# Mutations in a minibinder against a streptococcal DUF4314 protein

The target was a DUF4314 domain-containing protein from Streptococcus, possibly a single domain of it.

Target sequence: MNDKLLKRIKSSYPNGTRVRLVHMDDPHPVPVGTLGTVLDVDGIGSLLVSWDNGKVLMFSMALIKLKRS

Starting binder sequence: SIEEEGEKVVQEAKKTHDFEKAIKKLKKIILKNVKDPKKRKEAKKDFKQIMEDFERYEKIGKKLSKNQRKDLYSAMVNNLRKHYLRLVRLYIL

Here is the predicted structure of the unmutated complex.
């Protein structure tokens, strides 16, 4: 993980940020378009998100496309 | 194999939710197979970051509902496996 990229991700997705799932390359239980709240961004750029459908998932920014709401 | 050795530790964490112990065991497995001093230093830094992240996940988990905490633990198990396999590829393979 590039340190500049990690810093940019953390500044773009602070805890509490509202997001919408646009795309994810892996199988997942969350439909595209679902809204969620960022709980944490870890030291390698994985996002922990509490989705409004009740799921809590962790995934790499490399595998997911989000839009801030 | 080194992958199978790590998976046994990950499965222990899945059962016990003792991620601190699991991270320490995985660190031992990696360092046993890495001789280059620079790579050893980098691997130690990576495991320190993983430990700090998992400590934060535990704190977050205390604020979640029972079902959300179950999801979090499953995510932590998967995340730990991904970290381990990434470090095996980076430093050993």
């Amino acid at each position: 993980m590039n340190d500049k990229l990690l810093k940019r991700i953390k500044s773009s997705y602070p805890n509490g940020t509202r997001v919408r799932l646009v795309h994810m390359d892996d199988p997942h239980p969350v439909p595209v378009g679902t809204l969620g709240t960022v709980l944490d961004v870890d030291g390698i750029g994985s996002l922990l998100v509490s989705w409004d459908n009740g799921k809590v998932l962790m995934f790499s920014m490399a595998l997911i496309k989000l839009k801030r709401s | 194999s080194i992958e199978e050795e790590g998976e046994k530790v990950v499965q222990e964490a899945k059962k016990t939710h003792d991620f601190e112990k699991a991270i320490k065991k995985l660190k031992k497995i990696i360092l046993k197979n890495v001789k280059d001093p620079k790579k050893r230093k980098e691997a130690k830094k990576d495991f320190k970051q993983i430990m700090e992240d998992f400590e934060r996940y535990e704190k977050i988990g205390k604020k979640l509902s029972k079902n959300q905490r179950k999801d979090l633990y499953s995510a932590m198990v998967n995340n730990l496996r991904k970290h381990y396999l990434r470090l095996v590829r980076l430093y050993i393979l």

Nothing was measured in the lab: all structures were computed, and each effect was judged from a prediction model's assessment of the interface.

## Candidate 1: Y57M

In terms of predicted binding, Y57M was an improvement over the starting design. In binder helix 3, Tyr57 had hydrogen-bonded to target Asp42 and rested against it and Met58. Methionine kept only the Met58 contact, which binder Ala75 largely lost. These losses did not explain the gain, though a flexible, nonpolar chain may have fitted more easily than the ring. This candidate became the running best.

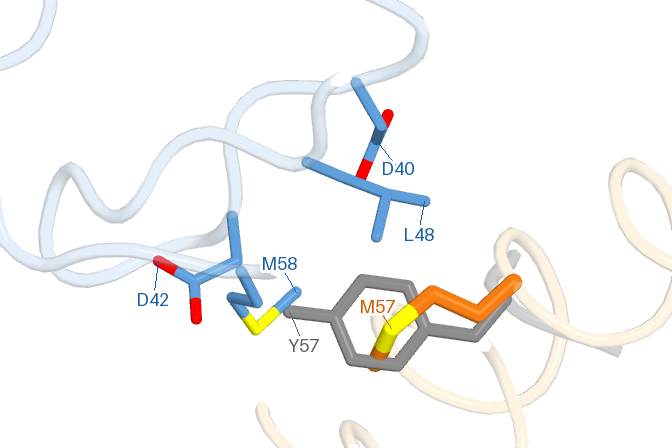
Y57M beside target Asp40, Asp42, Leu48 and Met58, with the old side chain gray, the new one orange and target residues blue. Only one of the repeated predictions is pictured each time, with dashes for its possible hydrogen bonds; a bond that most other predictions lack is treated as absent in the text.

## Candidate 2: D53H/R86N

For D53H/R86N, the model expected binding to fall sharply. Binder Asp53, in helix 3, had hydrogen-bonded to the backbone of target Gly43 while lying against the like-charged Asp42. Binder Arg86, in helix 4, had only grazed target Ile44. The model could not place this candidate reliably, so any benefit from removing the like charge went unseen.

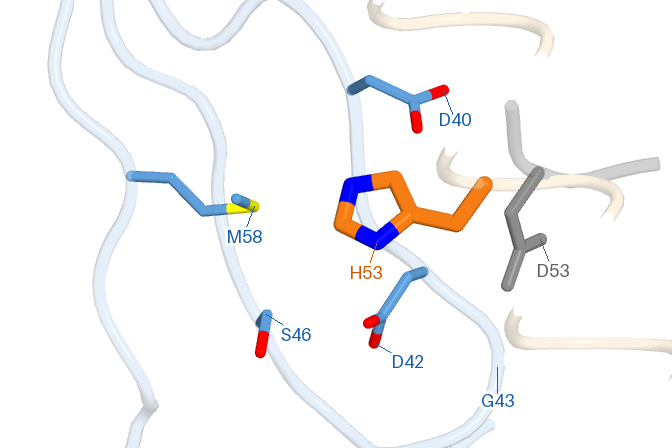
D53H near target Asp40, Asp42, Gly43, Ser46 and Met58.

## Candidate 3: R56K/I60A/L64M

R56K/I60A/L64M was predicted to be strongly unfavorable for binding. Binder Arg56 had formed a salt bridge with target Asp40 and a hydrogen bond to the Val41 backbone. One turn along helix 3, Ile60 had covered target Leu39, Asp40 and Leu48, while Leu64, in a loop, brushed Leu39. No dependable complex emerged. Alanine would leave much of that patch uncovered, but the mutations could not be separated.

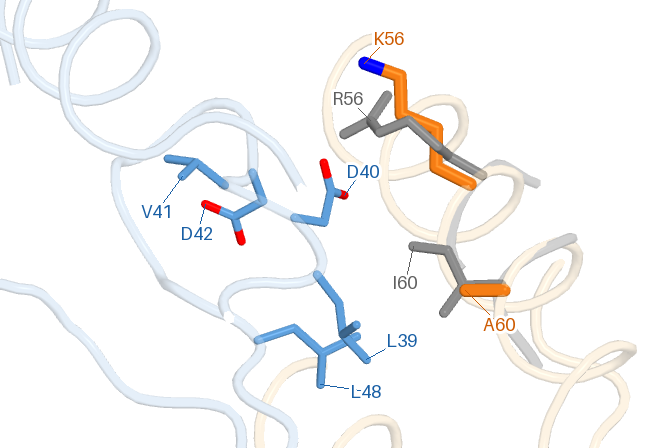
R56K and I60A with target Leu39, Asp40, Val41, Asp42 and Leu48.

## Candidate 4: R56Y/L72W

Under R56Y/L72W, modelled binding to the target was much worse, and the binder's position became uncertain. Tyrosine could not supply the charge that binder Arg56 had paired with target Asp40. In helix 4, tryptophan may also have been too bulky for the spot where Leu72 met target Leu48.

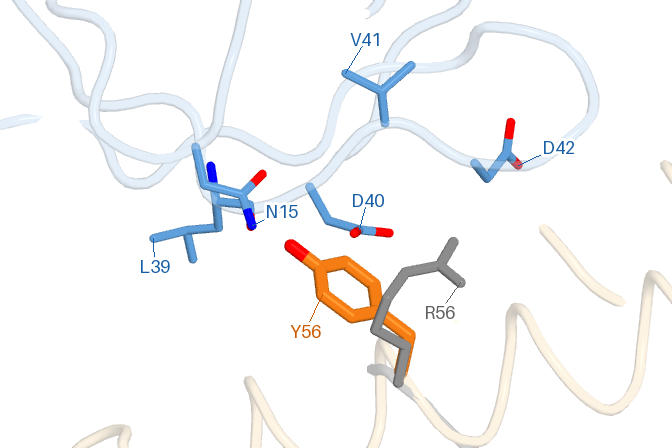
R56Y, laid onto the earlier design's pose, with target Asn15, Leu39, Asp40, Val41 and Asp42.

## Candidate 5: M57F/L64F/L72F

In terms of predicted binding, M57F/L64F/L72F was a large step backward from the running best. Binder Met57, Leu64 and Leu72 had lain by target Met58, Leu39 and Leu48, respectively. Phenylalanine kept all three sites hydrophobic, yet the model found no convincing arrangement. Rigid rings may have crowded a surface that had accommodated aliphatic chains.

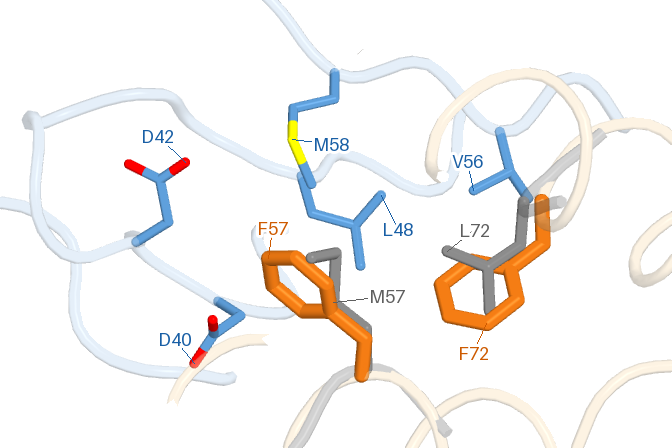
M57F and L72F near target Asp40, Asp42, Leu48, Val56 and Met58.

## Candidate 6: S74E/A75V

For S74E/A75V, the model expected binding to rise. In binder helix 4, Ala75 had scarcely reached target Met58, whereas Val75 nestled against both Leu57 and Met58. Binder Met57, meanwhile, lost most of its contact with target Met58. Neither Ser74 nor Glu74 engaged the target consistently. Valine's added nonpolar bulk was a plausible source of the gain, although it was not tested alone. Both mutations joined Y57M in the running best.

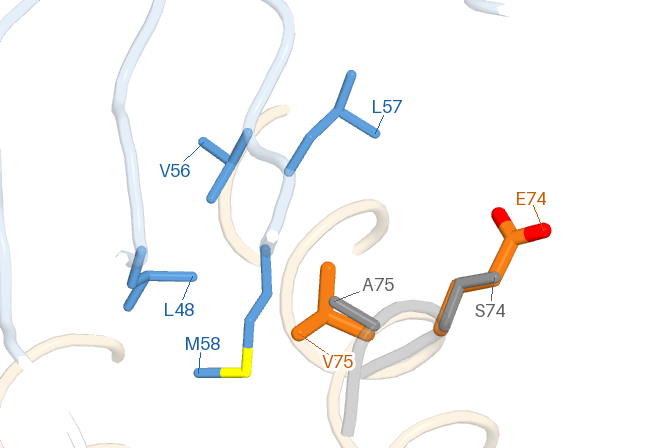
A75V and S74E with target Leu48, Val56, Leu57 and Met58.

## Candidate 7: K66D/Y73K/H83N

K66D/Y73K/H83N was predicted to be favorable for binding. All three sites lay in binder helix 4, and positions 66 and 73 had no lasting contact with the target before or after. His83 had leaned on target Ile44, which the smaller Asn83 only skimmed. The contacts offered no explanation for the improvement. All three mutations were carried into the running best.

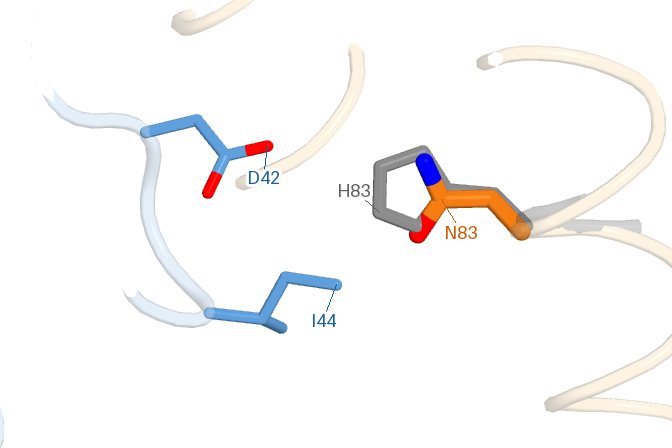
H83N beside target Asp42 and Ile44.

## Candidate 8: R56K/D71E

Under R56K/D71E, modelled binding to the target was much worse. Binder Lys56 kept the salt bridge with target Asp40 but lost arginine's hydrogen bond to the Val41 backbone. In helix 4, Asp71 had touched target Lys55 and Val56 and hydrogen-bonded to the Val56 backbone. The longer Glu71 formed a salt bridge with Lys55 and let go of Val56. Both mutations preserved charge, which suggested that the backbone bonds mattered more than an extra ion pair.

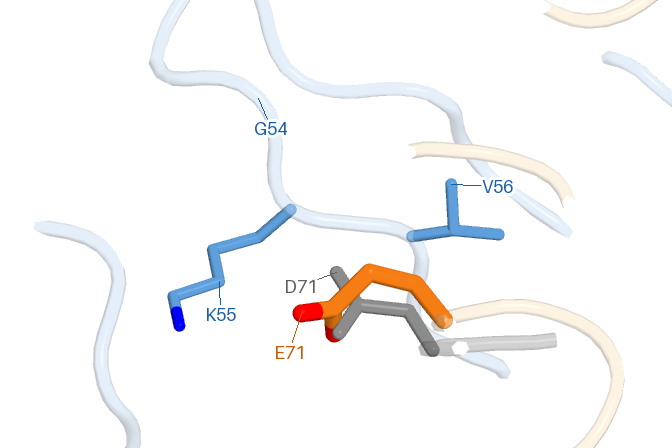
D71E with target Gly54, Lys55 and Val56.

## Candidate 9: M57K/N79V/R86E

In terms of predicted binding, M57K/N79V/R86E was a major setback from the running best. Binder Met57 had been only loosely near target Leu48 and Met58, while Lys57 gained a salt bridge with Asp42 and contact with Met58. In helix 4, however, Val79 lost most of Asn79's contact with target Met58, and Glu86 lost Arg86's light touch on Ile44. Again, a new salt bridge did not rescue the combination.

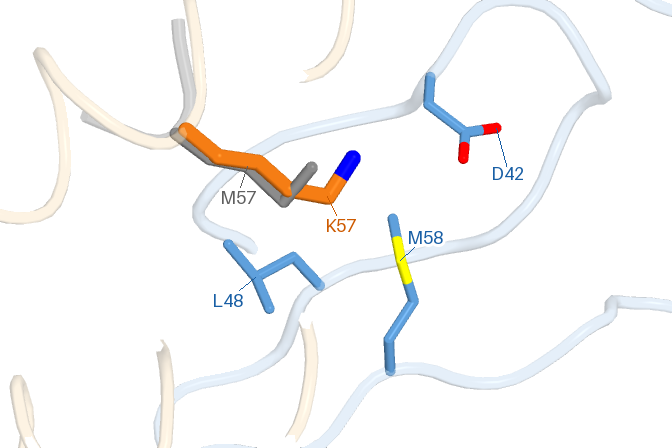
M57K near target Asp42, Leu48 and Met58.

## Candidate 10: D53H

For D53H alone, the model expected a steep drop in binding. Binder His53 lay against target Asp42 and Met58 but lacked aspartate's hydrogen bond to the Gly43 backbone. Binder Gln49 also lost contact with target Gly43. The short carboxylate's hold on this target loop apparently outweighed any repulsion from Asp42, and its loss could have accounted for much of candidate 2's decline.

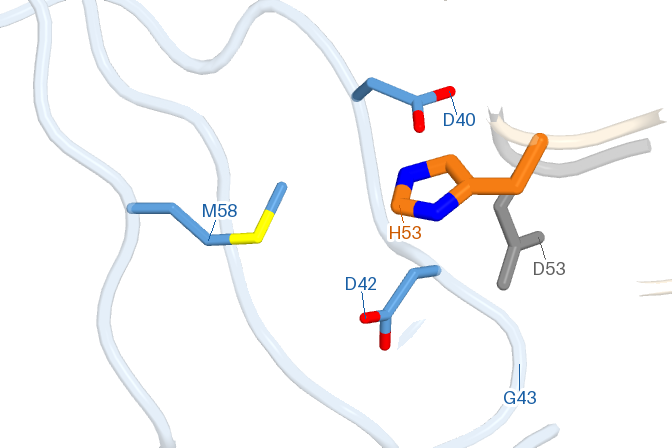
D53H with target Asp40, Asp42, Gly43 and Met58.

## Candidate 11: V75H/K82Y

V75H/K82Y was predicted to be very unfavorable for binding, and the model settled on no trustworthy complex. Histidine put a larger, polar ring where binder Val75 had fitted against target Leu57 and Met58. Farther along helix 4, tyrosine replaced Lys82, whose flexible chain had hydrogen-bonded to target Ser46. Either change could have been responsible.

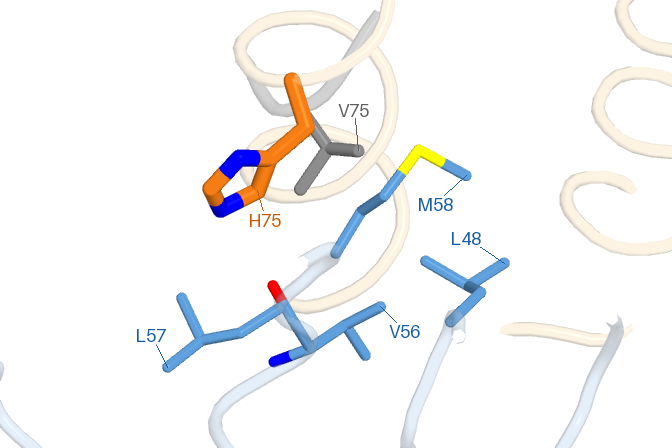
V75H beside target Leu48, Val56, Leu57 and Met58.

## Candidate 12: R86P

Under R86P, modelled binding to the target was worse. Binder Arg86's faint contact with target Ile44 disappeared, and binder Asn79 came away from target Met58. Proline can distort a helix, but the loss of arginine itself may have been enough to shift this part of helix 4.

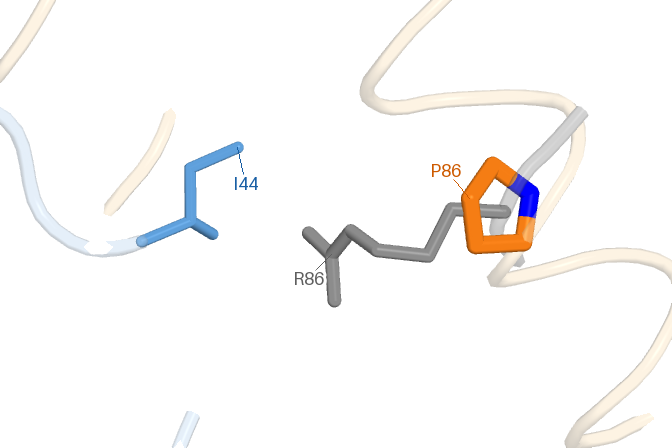
R86P near target Ile44.

## Candidate 13: L72H/V75I

In terms of predicted binding, L72H/V75I fell far behind the running best. Binder His72 retained little of leucine's contact with target Leu48. Ile75 reached target Leu48 and Val56 as well as Leu57 and Met58, but binder Asp71 lost its contacts with target Lys55 and Val56, including the backbone hydrogen bond. Broader contact at position 75 apparently could not make up for the losses nearby.

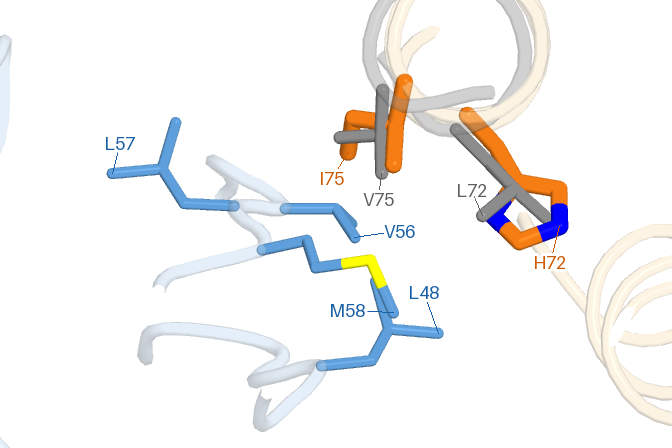
V75I and L72H with target Leu48, Val56, Leu57 and Met58.

## Candidate 14: R56Y/L72K/R86Q

For R56Y/L72K/R86Q, the model expected binding to fall greatly and could not dock the binder with confidence. The mutations removed the arginine that had held target Asp40 and Val41, put a charge where binder Leu72 had met the nonpolar target Leu48, and replaced the arginine near target Ile44. Any of these could have contributed.

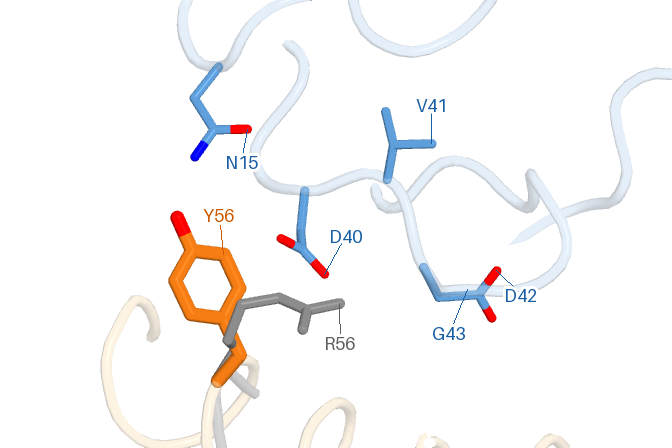
R56Y, laid onto the earlier design's pose, with target Asn15, Asp40, Val41, Asp42 and Gly43.

## Candidate 15: D53L/L72V/V75L

D53L/L72V/V75L was predicted to be highly unfavorable for binding, with no reliable placement on the target. A leucine side chain could not make binder Asp53's hydrogen bond to target Gly43. Exchanging leucine and valine at binder positions 72 and 75 preserved their combined bulk but may have spoiled the fit against target Leu48, Leu57 and Met58. The exchange was not tested separately.

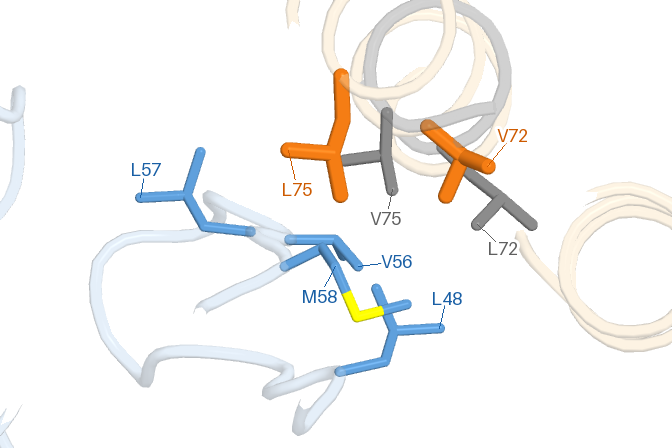
V75L and L72V with target Leu48, Val56, Leu57 and Met58.

## Candidate 16: R86A

Under R86A, modelled binding to the target was worse. As with proline, binder position 86 no longer reached target Ile44, and binder Asn79 lost target Met58. Alanine suits helices well, so helix distortion was an unlikely common cause. Arginine's length or charge seemed to matter more than its marginal contact suggested.

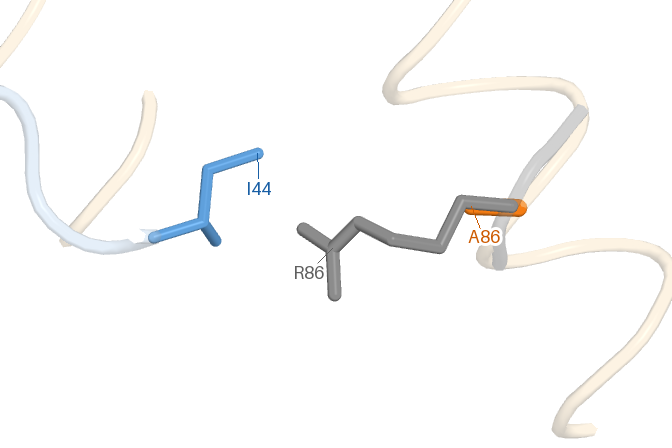
R86A near target Ile44.

## The final design

Candidate 7 was the best overall, carrying Y57M/K66D/Y73K/S74E/A75V/H83N. Its predicted binding was far better than that of the starting design, and the model was confident in its interface.

Final binder sequence: SIEEEGEKVVQEAKKTHDFEKAIKKLKKIILKNVKDPKKRKEAKKDFKQIMEDFERMEKIGKKLSDNQRKDLKEVMVNNLRKNYLRLVRLYIL

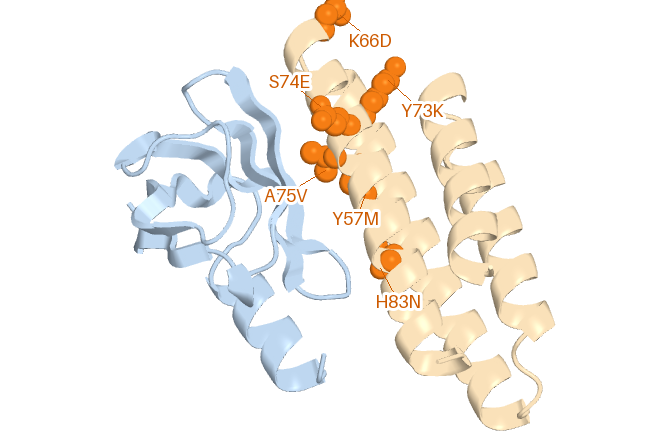
The whole final complex, with the target pale blue, the binder pale orange and the side chains that differ from the start as orange spheres.

## What this target wants from a binder

The predictions favored polar side chains that reached the target's backbone: binder Asp53 to Gly43, Arg56 to Val41 alongside its salt bridge with Asp40, and Asp71 to Val56. Only Asp53 was tested alone, but no candidate that replaced any of them improved, even when charge was preserved.

Against the target's nonpolar patch, the predictions favored aliphatic side chains of moderate size: binder Ile60 on Leu39 and Leu48, Leu72 on Leu48, and Val75 on Leu57 and Met58. This evidence came from combined mutations. At binder position 57, methionine was preferred to tyrosine in isolation.

The final model also had binder Gln49 against target Gly43, Gln68 and Lys82 hydrogen-bonded to Ser50 and Ser46, respectively, and Asn79 against Met58. Binder Arg86 was worth keeping despite its slight contact.

The predictions argued against aromatic or polar replacements at binder positions 72 and 75, against trading a backbone hydrogen bond for a salt bridge, and against replacing Asp53 merely because it sat beside another acid.